# Reading a nanobody interface with an Enterococcus TfoX domain protein

The target is a TfoX C-terminal domain-containing protein from Enterococcus, possibly just one domain of it: MDFEGVPGIGPVTVEKLRKVGITSLEELEEIGSMNAFLMVREMVDKGACLSFLYGLEGAVQKKRSKELSISTKEKLRRFVQSLNQEQ

The starting binder is a nanobody (VHH) of 125 residues: QVQLVESGGGVVQTGDSLMLSCTVSGHISGKSWVGWFRQTPRKQREFVAAIRWGSDRTIYGNSVKGRFTVSRDNAKNMVYLRMNSLKPEDTAVYFCAVNDPSSGSVIEEEDYAYWGQGTQVTVSS

The site is mostly helical. It spans target residues E27 to E42 and K75 to L83, along with V20 and the loop residue G21. The nanobody meets it mainly through its three binding loops, CDR1, CDR2 and CDR3. At the start, binder K31, R52 and R57 face the target's acidic E27 and E30, while binder I59, S105 and I107 cover a largely nonpolar surface around M34, L38, M39 and F79.

Numbering runs sequentially along each chain and follows no antibody scheme. All structures and outcomes here are computed predictions, and none comes from an experiment. Each candidate is compared with the working design, meaning the best so far, and its mutations are kept only where stated.

## CDR2 and the acidic patch

Q: What does R57->K + I59->L do to the starting design?

A: The pair is predicted to impair binding. Binder R57 normally forms a salt bridge with target E27 and a hydrogen bond to the G21 backbone, while binder I59 rests on target N35, L38 and M39. The candidate cannot be placed reliably on the target, and neither mutation can be blamed alone.

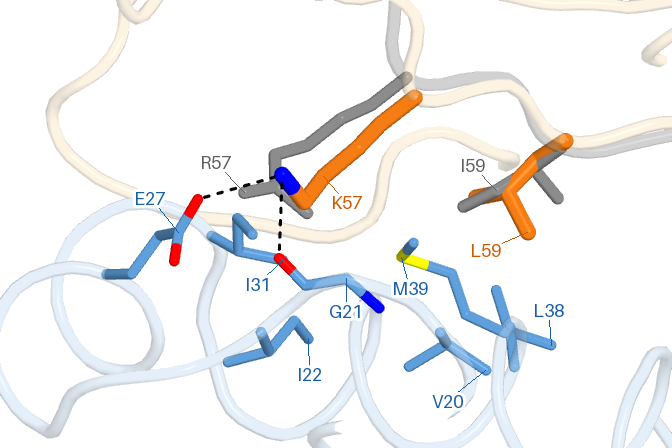
R57->K + I59->L, with old side chains in gray, new ones in orange, and target residues including E27, L38 and M39 in blue. In every panel, a dashed line is a polar contact in that particular model; a bond that most other predictions lack is treated as absent in the text.

Q: What if the pair is R57->K + S103->E?

A: This is predicted to improve binding and becomes the working design. Binder K57 keeps arginine's contacts with target G21, E27 and I31 and adds packing against G21 and M39. Binder E103 only grazes target M34 and K75. Lysine plausibly suits a spot that offers both an acid and nonpolar surface, though its effect is not isolated.

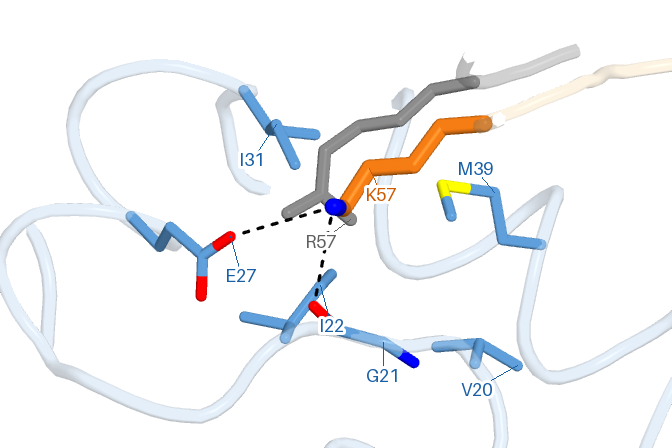
R57->K beside target G21, E27, I31 and M39.

Q: How does R52->H fare?

A: It is predicted to stabilize the complex and is kept. Arginine's salt bridge with target E30 gives way to a histidine that hydrogen-bonds to the E30 backbone and lies against E30 and I31. Binder K31 also loses a salt bridge to E30, but binder W33 gains a hydrogen bond to the target I31 backbone and packing on I31 and N35. The shorter side chain may allow a closer fit that outweighs the lost charge pairs.

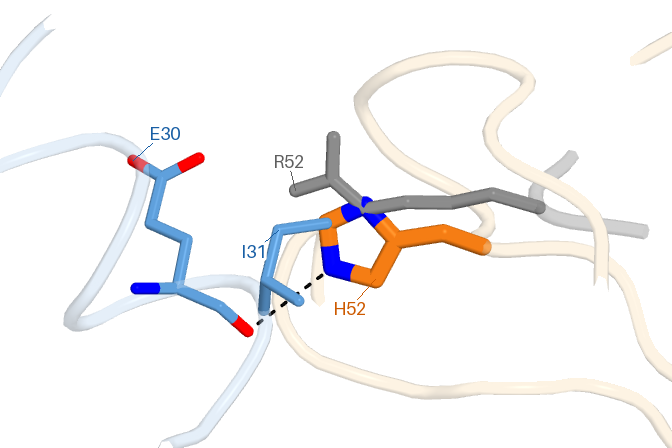
R52->H with target E30 and I31.

## CDR3 and CDR1 on either flank

Q: What follows from S105->V in CDR3?

A: Valine is predicted to impair binding. Like serine, it touches target M34 and F79, but hydrogen bonds shift elsewhere. Binder K65 and G104 gain bonds to target E42 and N35, while binder W33 and E103 lose theirs to I31 and K75. The extra bulk may nudge the nanobody into a less favorable position.

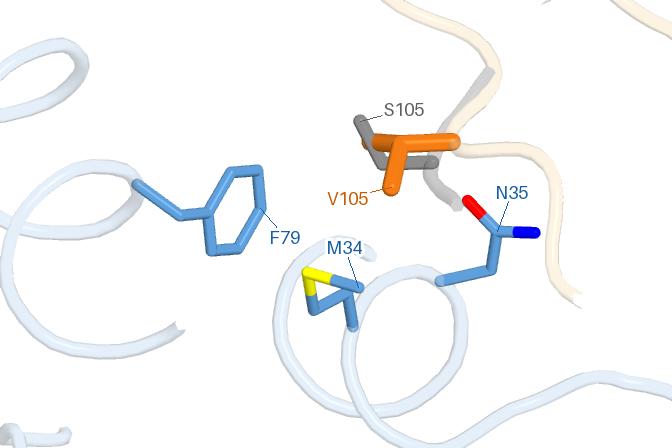
S105->V near target M34, N35 and F79.

Q: In CDR1, what is the effect of K31->T?

A: The mutation is predicted to destabilize the complex greatly. Binder K31 lies against target E30, and with threonine there the model finds no dependable binding arrangement. A long side chain may be needed to reach E30, although that contact hardly explains so large a loss.

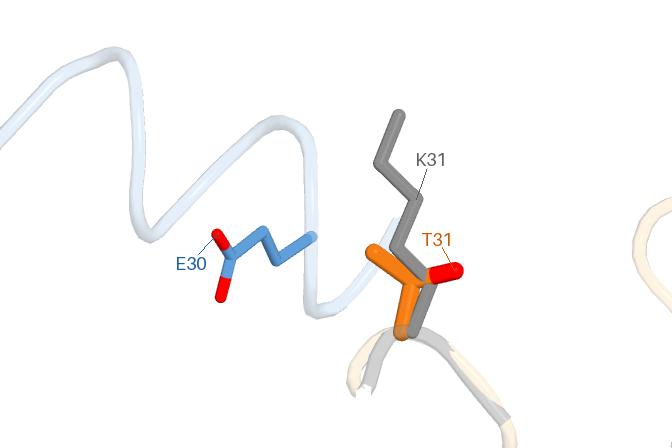
K31->T laid onto the earlier design's pose, next to target E30.

Q: Does A113->N in CDR3 make a difference?

A: Yes, it is predicted to improve binding, and the working design takes it up. Neither alanine nor asparagine makes steady contact with the target, so the contacts do not explain the gain.

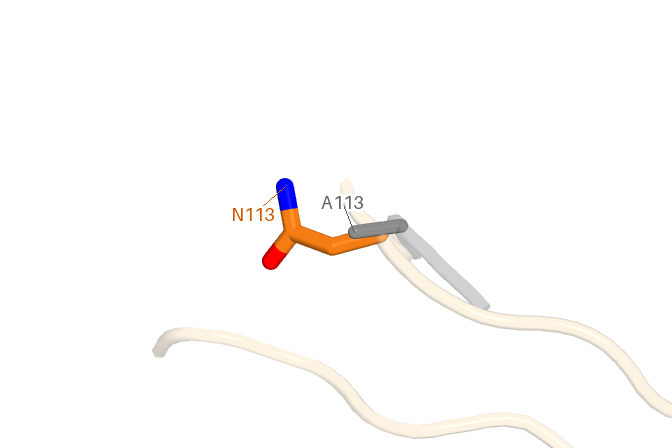
A113->N, with no target residue close enough to be drawn.

## CDR2 and CDR3 across the helices

Q: What comes of H52->N + S55->G + I59->V + S105->R?

A: Together they are predicted to impair binding severely, leaving no trustworthy pose. The set alters binder H52 at target E30, binder I59 at L38 and M39, and binder S105 at M34 and F79, as well as the lightly engaged S55. Any of these changes could contribute.

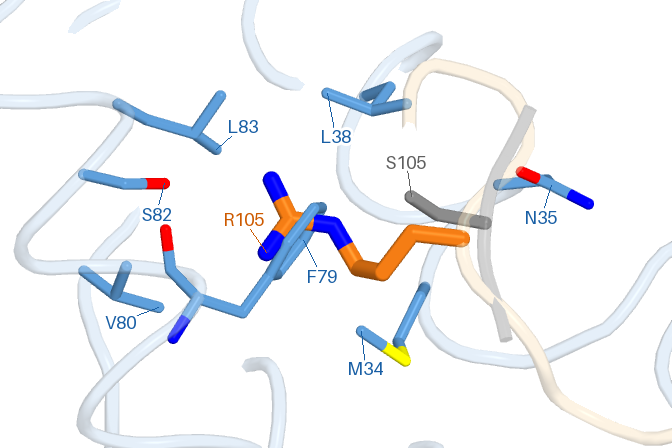
S105->R overlaid on the earlier design's pose, among target residues including M34, L38 and F79.

Q: And K57->R + E103->L + S105->F + V106->Q?

A: This set is predicted to destabilize the complex sharply, and its placement is uncertain. In the working design, binder E103 forms a salt bridge with target K75, which leucine cannot do. Larger side chains also arrive at binder 105, against target M34 and F79, and at binder 106, whose backbone bonds to N35. Crowding is plausible, but the four effects cannot be separated.

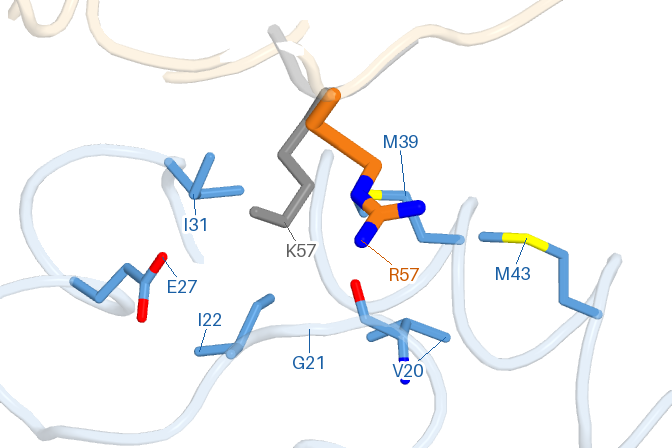
K57->R laid onto the earlier design's pose, near target G21, E27, I31 and M39.

Q: What does I59->N do on its own?

A: Asparagine is predicted to impair binding greatly. Isoleucine sits on target N35, L38 and M39, whereas the candidate has no reliable fit. A polar amide is probably a poor partner for the leucine and methionine. The earlier losing candidates with L59 and V59 hint that shape matters too, but both carry other mutations.

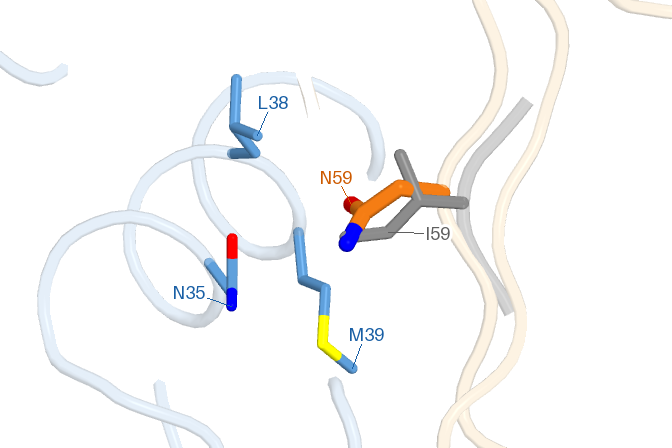
I59->N facing target N35, L38 and M39.

## The rim and the surrounding loops

Q: How does the design respond to K31->D?

A: Aspartate is predicted to destabilize the complex. It still touches target E30, but now sets one negative charge beside another. Repulsion may contribute, yet charge cannot be the whole story, since neutral threonine brings a larger loss.

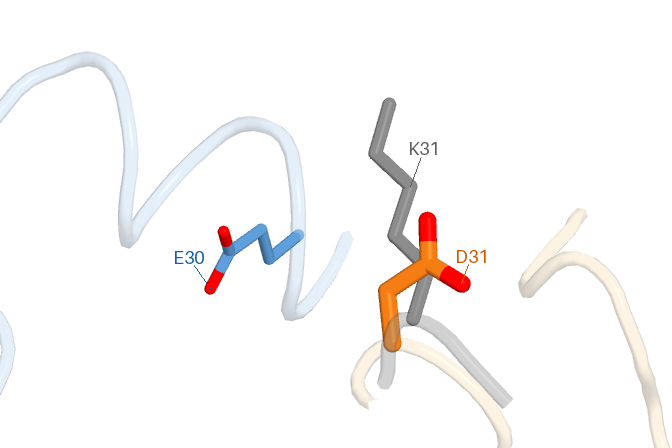
K31->D alongside target E30.

Q: What happens with N99->M in CDR3?

A: Methionine is predicted to stabilize the complex and is carried forward. Position 99 has no lasting target contact before or after. Elsewhere, the backbone of binder G104 gains a hydrogen bond to target N35, and binder K57 loses its packing on I31. The benefit may be indirect, through the shape of the loop.

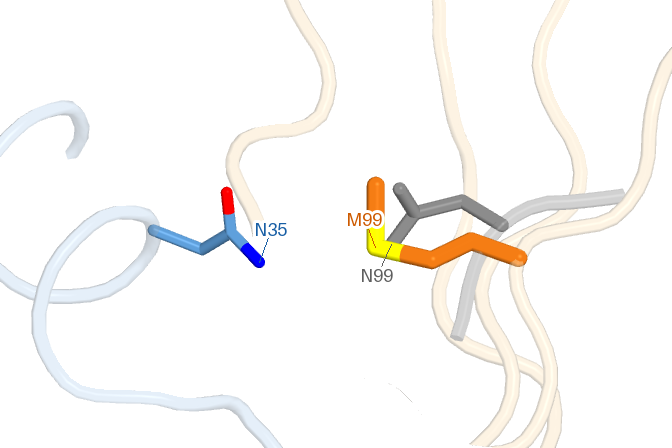
N99->M, shown with target N35.

Q: How does K57->I + E103->S + S105->T + N113->A compare?

A: It is predicted to impair binding by a wide margin. Binder I57 touches target I31 and M39 but lacks lysine's hydrogen bond to G21. Binder S103 and T105 gain hydrogen bonds to target K75 and N35, while binder I59 loses L38 and G104 loses its bond to N35. The set also undoes the favorable A113->N, so several causes are possible.

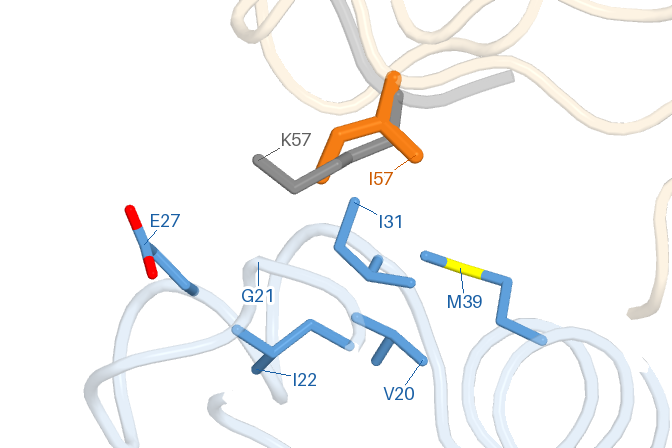
K57->I amid target G21, E27, I31 and M39.

Q: What is the result of K31->L + S105->R + I107->W + E108->D?

A: The combination is predicted to destabilize the complex severely, and no convincing pose emerges. Beforehand, binder K31 meets target E30, binder S105 and I107 share target F79, and binder E108 just brushes S82. Two much larger side chains near F79 may overfill that surface, though the other mutations could also matter.

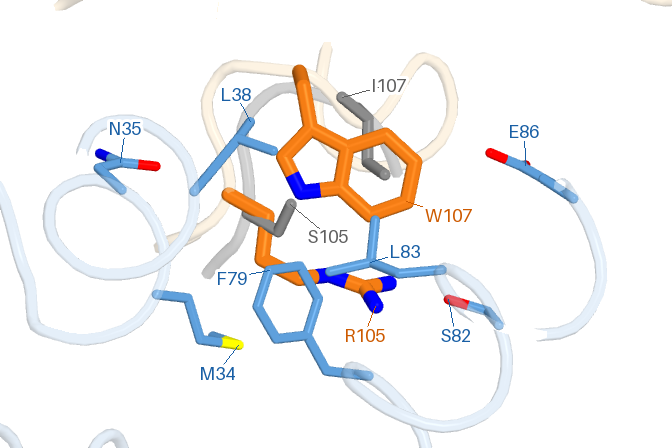
S105->R + I107->W with target residues including M34, L38, F79 and S82.

Q: Where does S55->H + D56->G + P101->A + E103->S lead?

A: These mutations are predicted to improve binding, and all four enter the working design. Where serine only skims target I31, binder H55 lies against E27 and hydrogen-bonds to E30. The restored binder S103 bonds through its backbone to target K75, and positions 56 and 101 still make no steady contact. Histidine's reach into the acidic patch is an appealing explanation, but it is not tested alone.

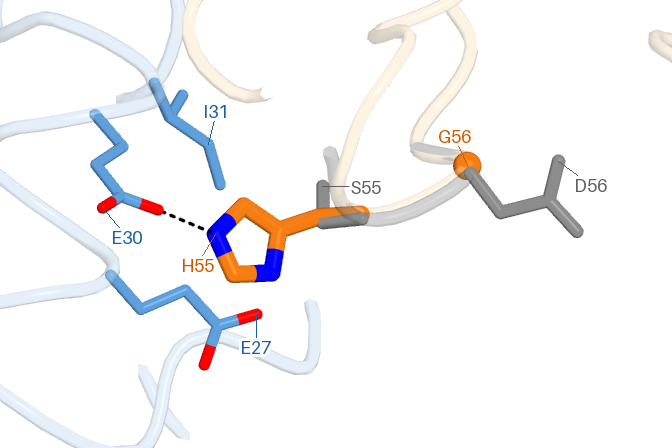
S55->H + D56->G near target E27, E30 and I31.

## CDR3 against target N35 and F79

Q: What does S105->R do by itself?

A: Arginine is predicted to impair binding strongly. It keeps serine's contacts with target M34 and F79, and binder V106 gains packing on N35, but binder K65 now sits near the like-charged target K46. Taken with the valine result, this suggests that a larger residue at 105 shifts the interface unfavorably.

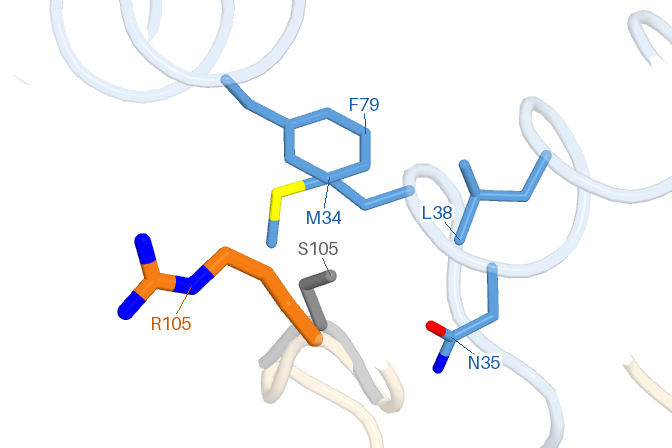
S105->R against target M34, N35, L38 and F79.

Q: What about V106->I?

A: This mutation is predicted to destabilize the complex. The backbone hydrogen bond to target N35 survives, and isoleucine adds packing on N35 and L38, but binder I59 loses its own contact with N35. The two binder side chains may be competing for space.

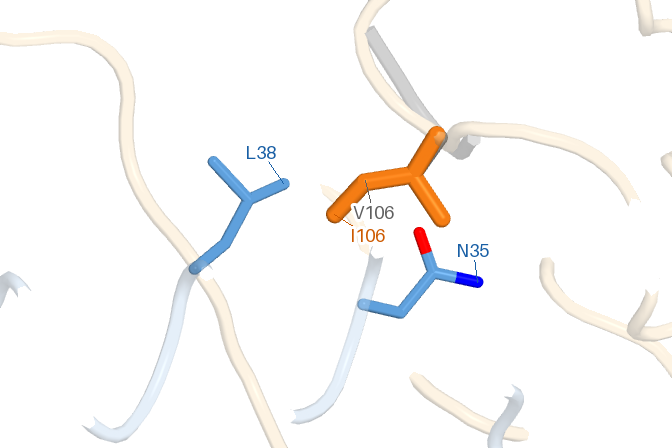
V106->I beside target N35 and L38.

Q: And V106->G at the same position?

A: Glycine is predicted to impair binding greatly, and the candidate finds no reliable placement. Although valine bonds to target N35 through its backbone, its branched side chain may hold that backbone in shape, which flexible glycine would not.

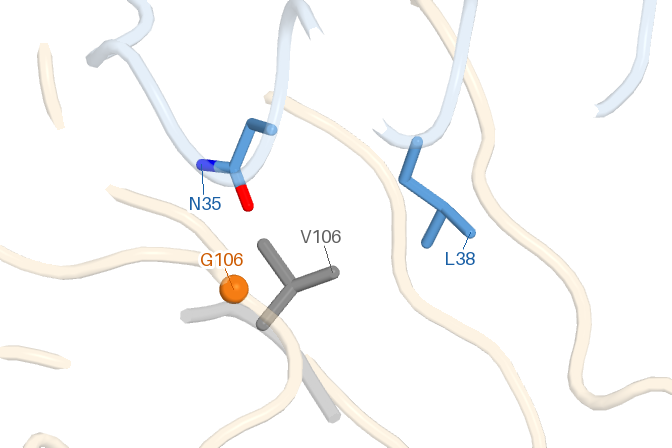
V106->G laid onto the earlier design's pose, with target N35 and L38.

## The interface as a whole

The best design overall carries R52->H + S55->H + D56->G + R57->K + N99->M + P101->A + A113->N, with position 103 back at serine. Together these mutations are predicted to improve binding greatly over the start, and the interface is modelled with confidence.

Its sequence is: QVQLVESGGGVVQTGDSLMLSCTVSGHISGKSWVGWFRQTPRKQREFVAAIHWGHGKTIYGNSVKGRFTVSRDNAKNMVYLRMNSLKPEDTAVYFCAVMDASSGSVIEEEDYNYWGQGTQVTVSS

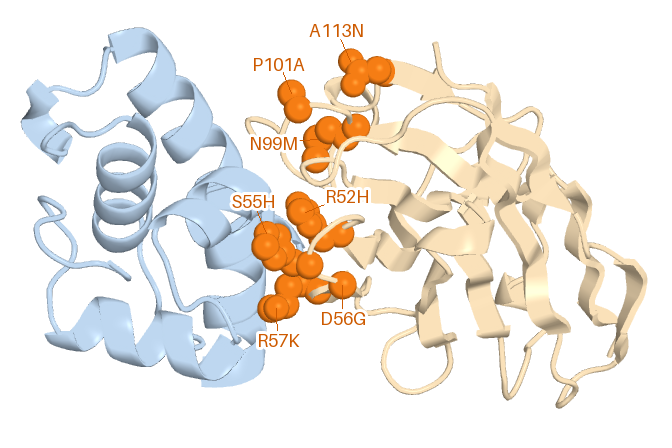
The final complex, with the target in pale blue, the binder in pale orange, and side chains that differ from the start as orange spheres.

Around target E27, E30 and I31, the predictions favor side chains that combine hydrogen bonding with packing. Binder H52, W33 and K57 bond to the target backbone at E30, I31 and G21, H55 bonds to E30, and K57 also pairs with E27. Lysine is preferred to threonine or aspartate at binder 31, and framework K65 adds a salt bridge with target E42.

On the nonpolar surface of target M34, L38, M39 and F79, the predictions favor a close fit in size: isoleucine at binder 59 and 107, a small serine at 105 and valine at 106. The CDR3 backbone supplies hydrogen bonds from S103 to target K75 and from G104 and V106 to target N35. Binder M99 and N113 are favored despite making no steady contact.

The changes to avoid, on these predictions, are a polar residue such as asparagine at binder 59, added bulk at 105, and either enlarging or removing the side chain at 106.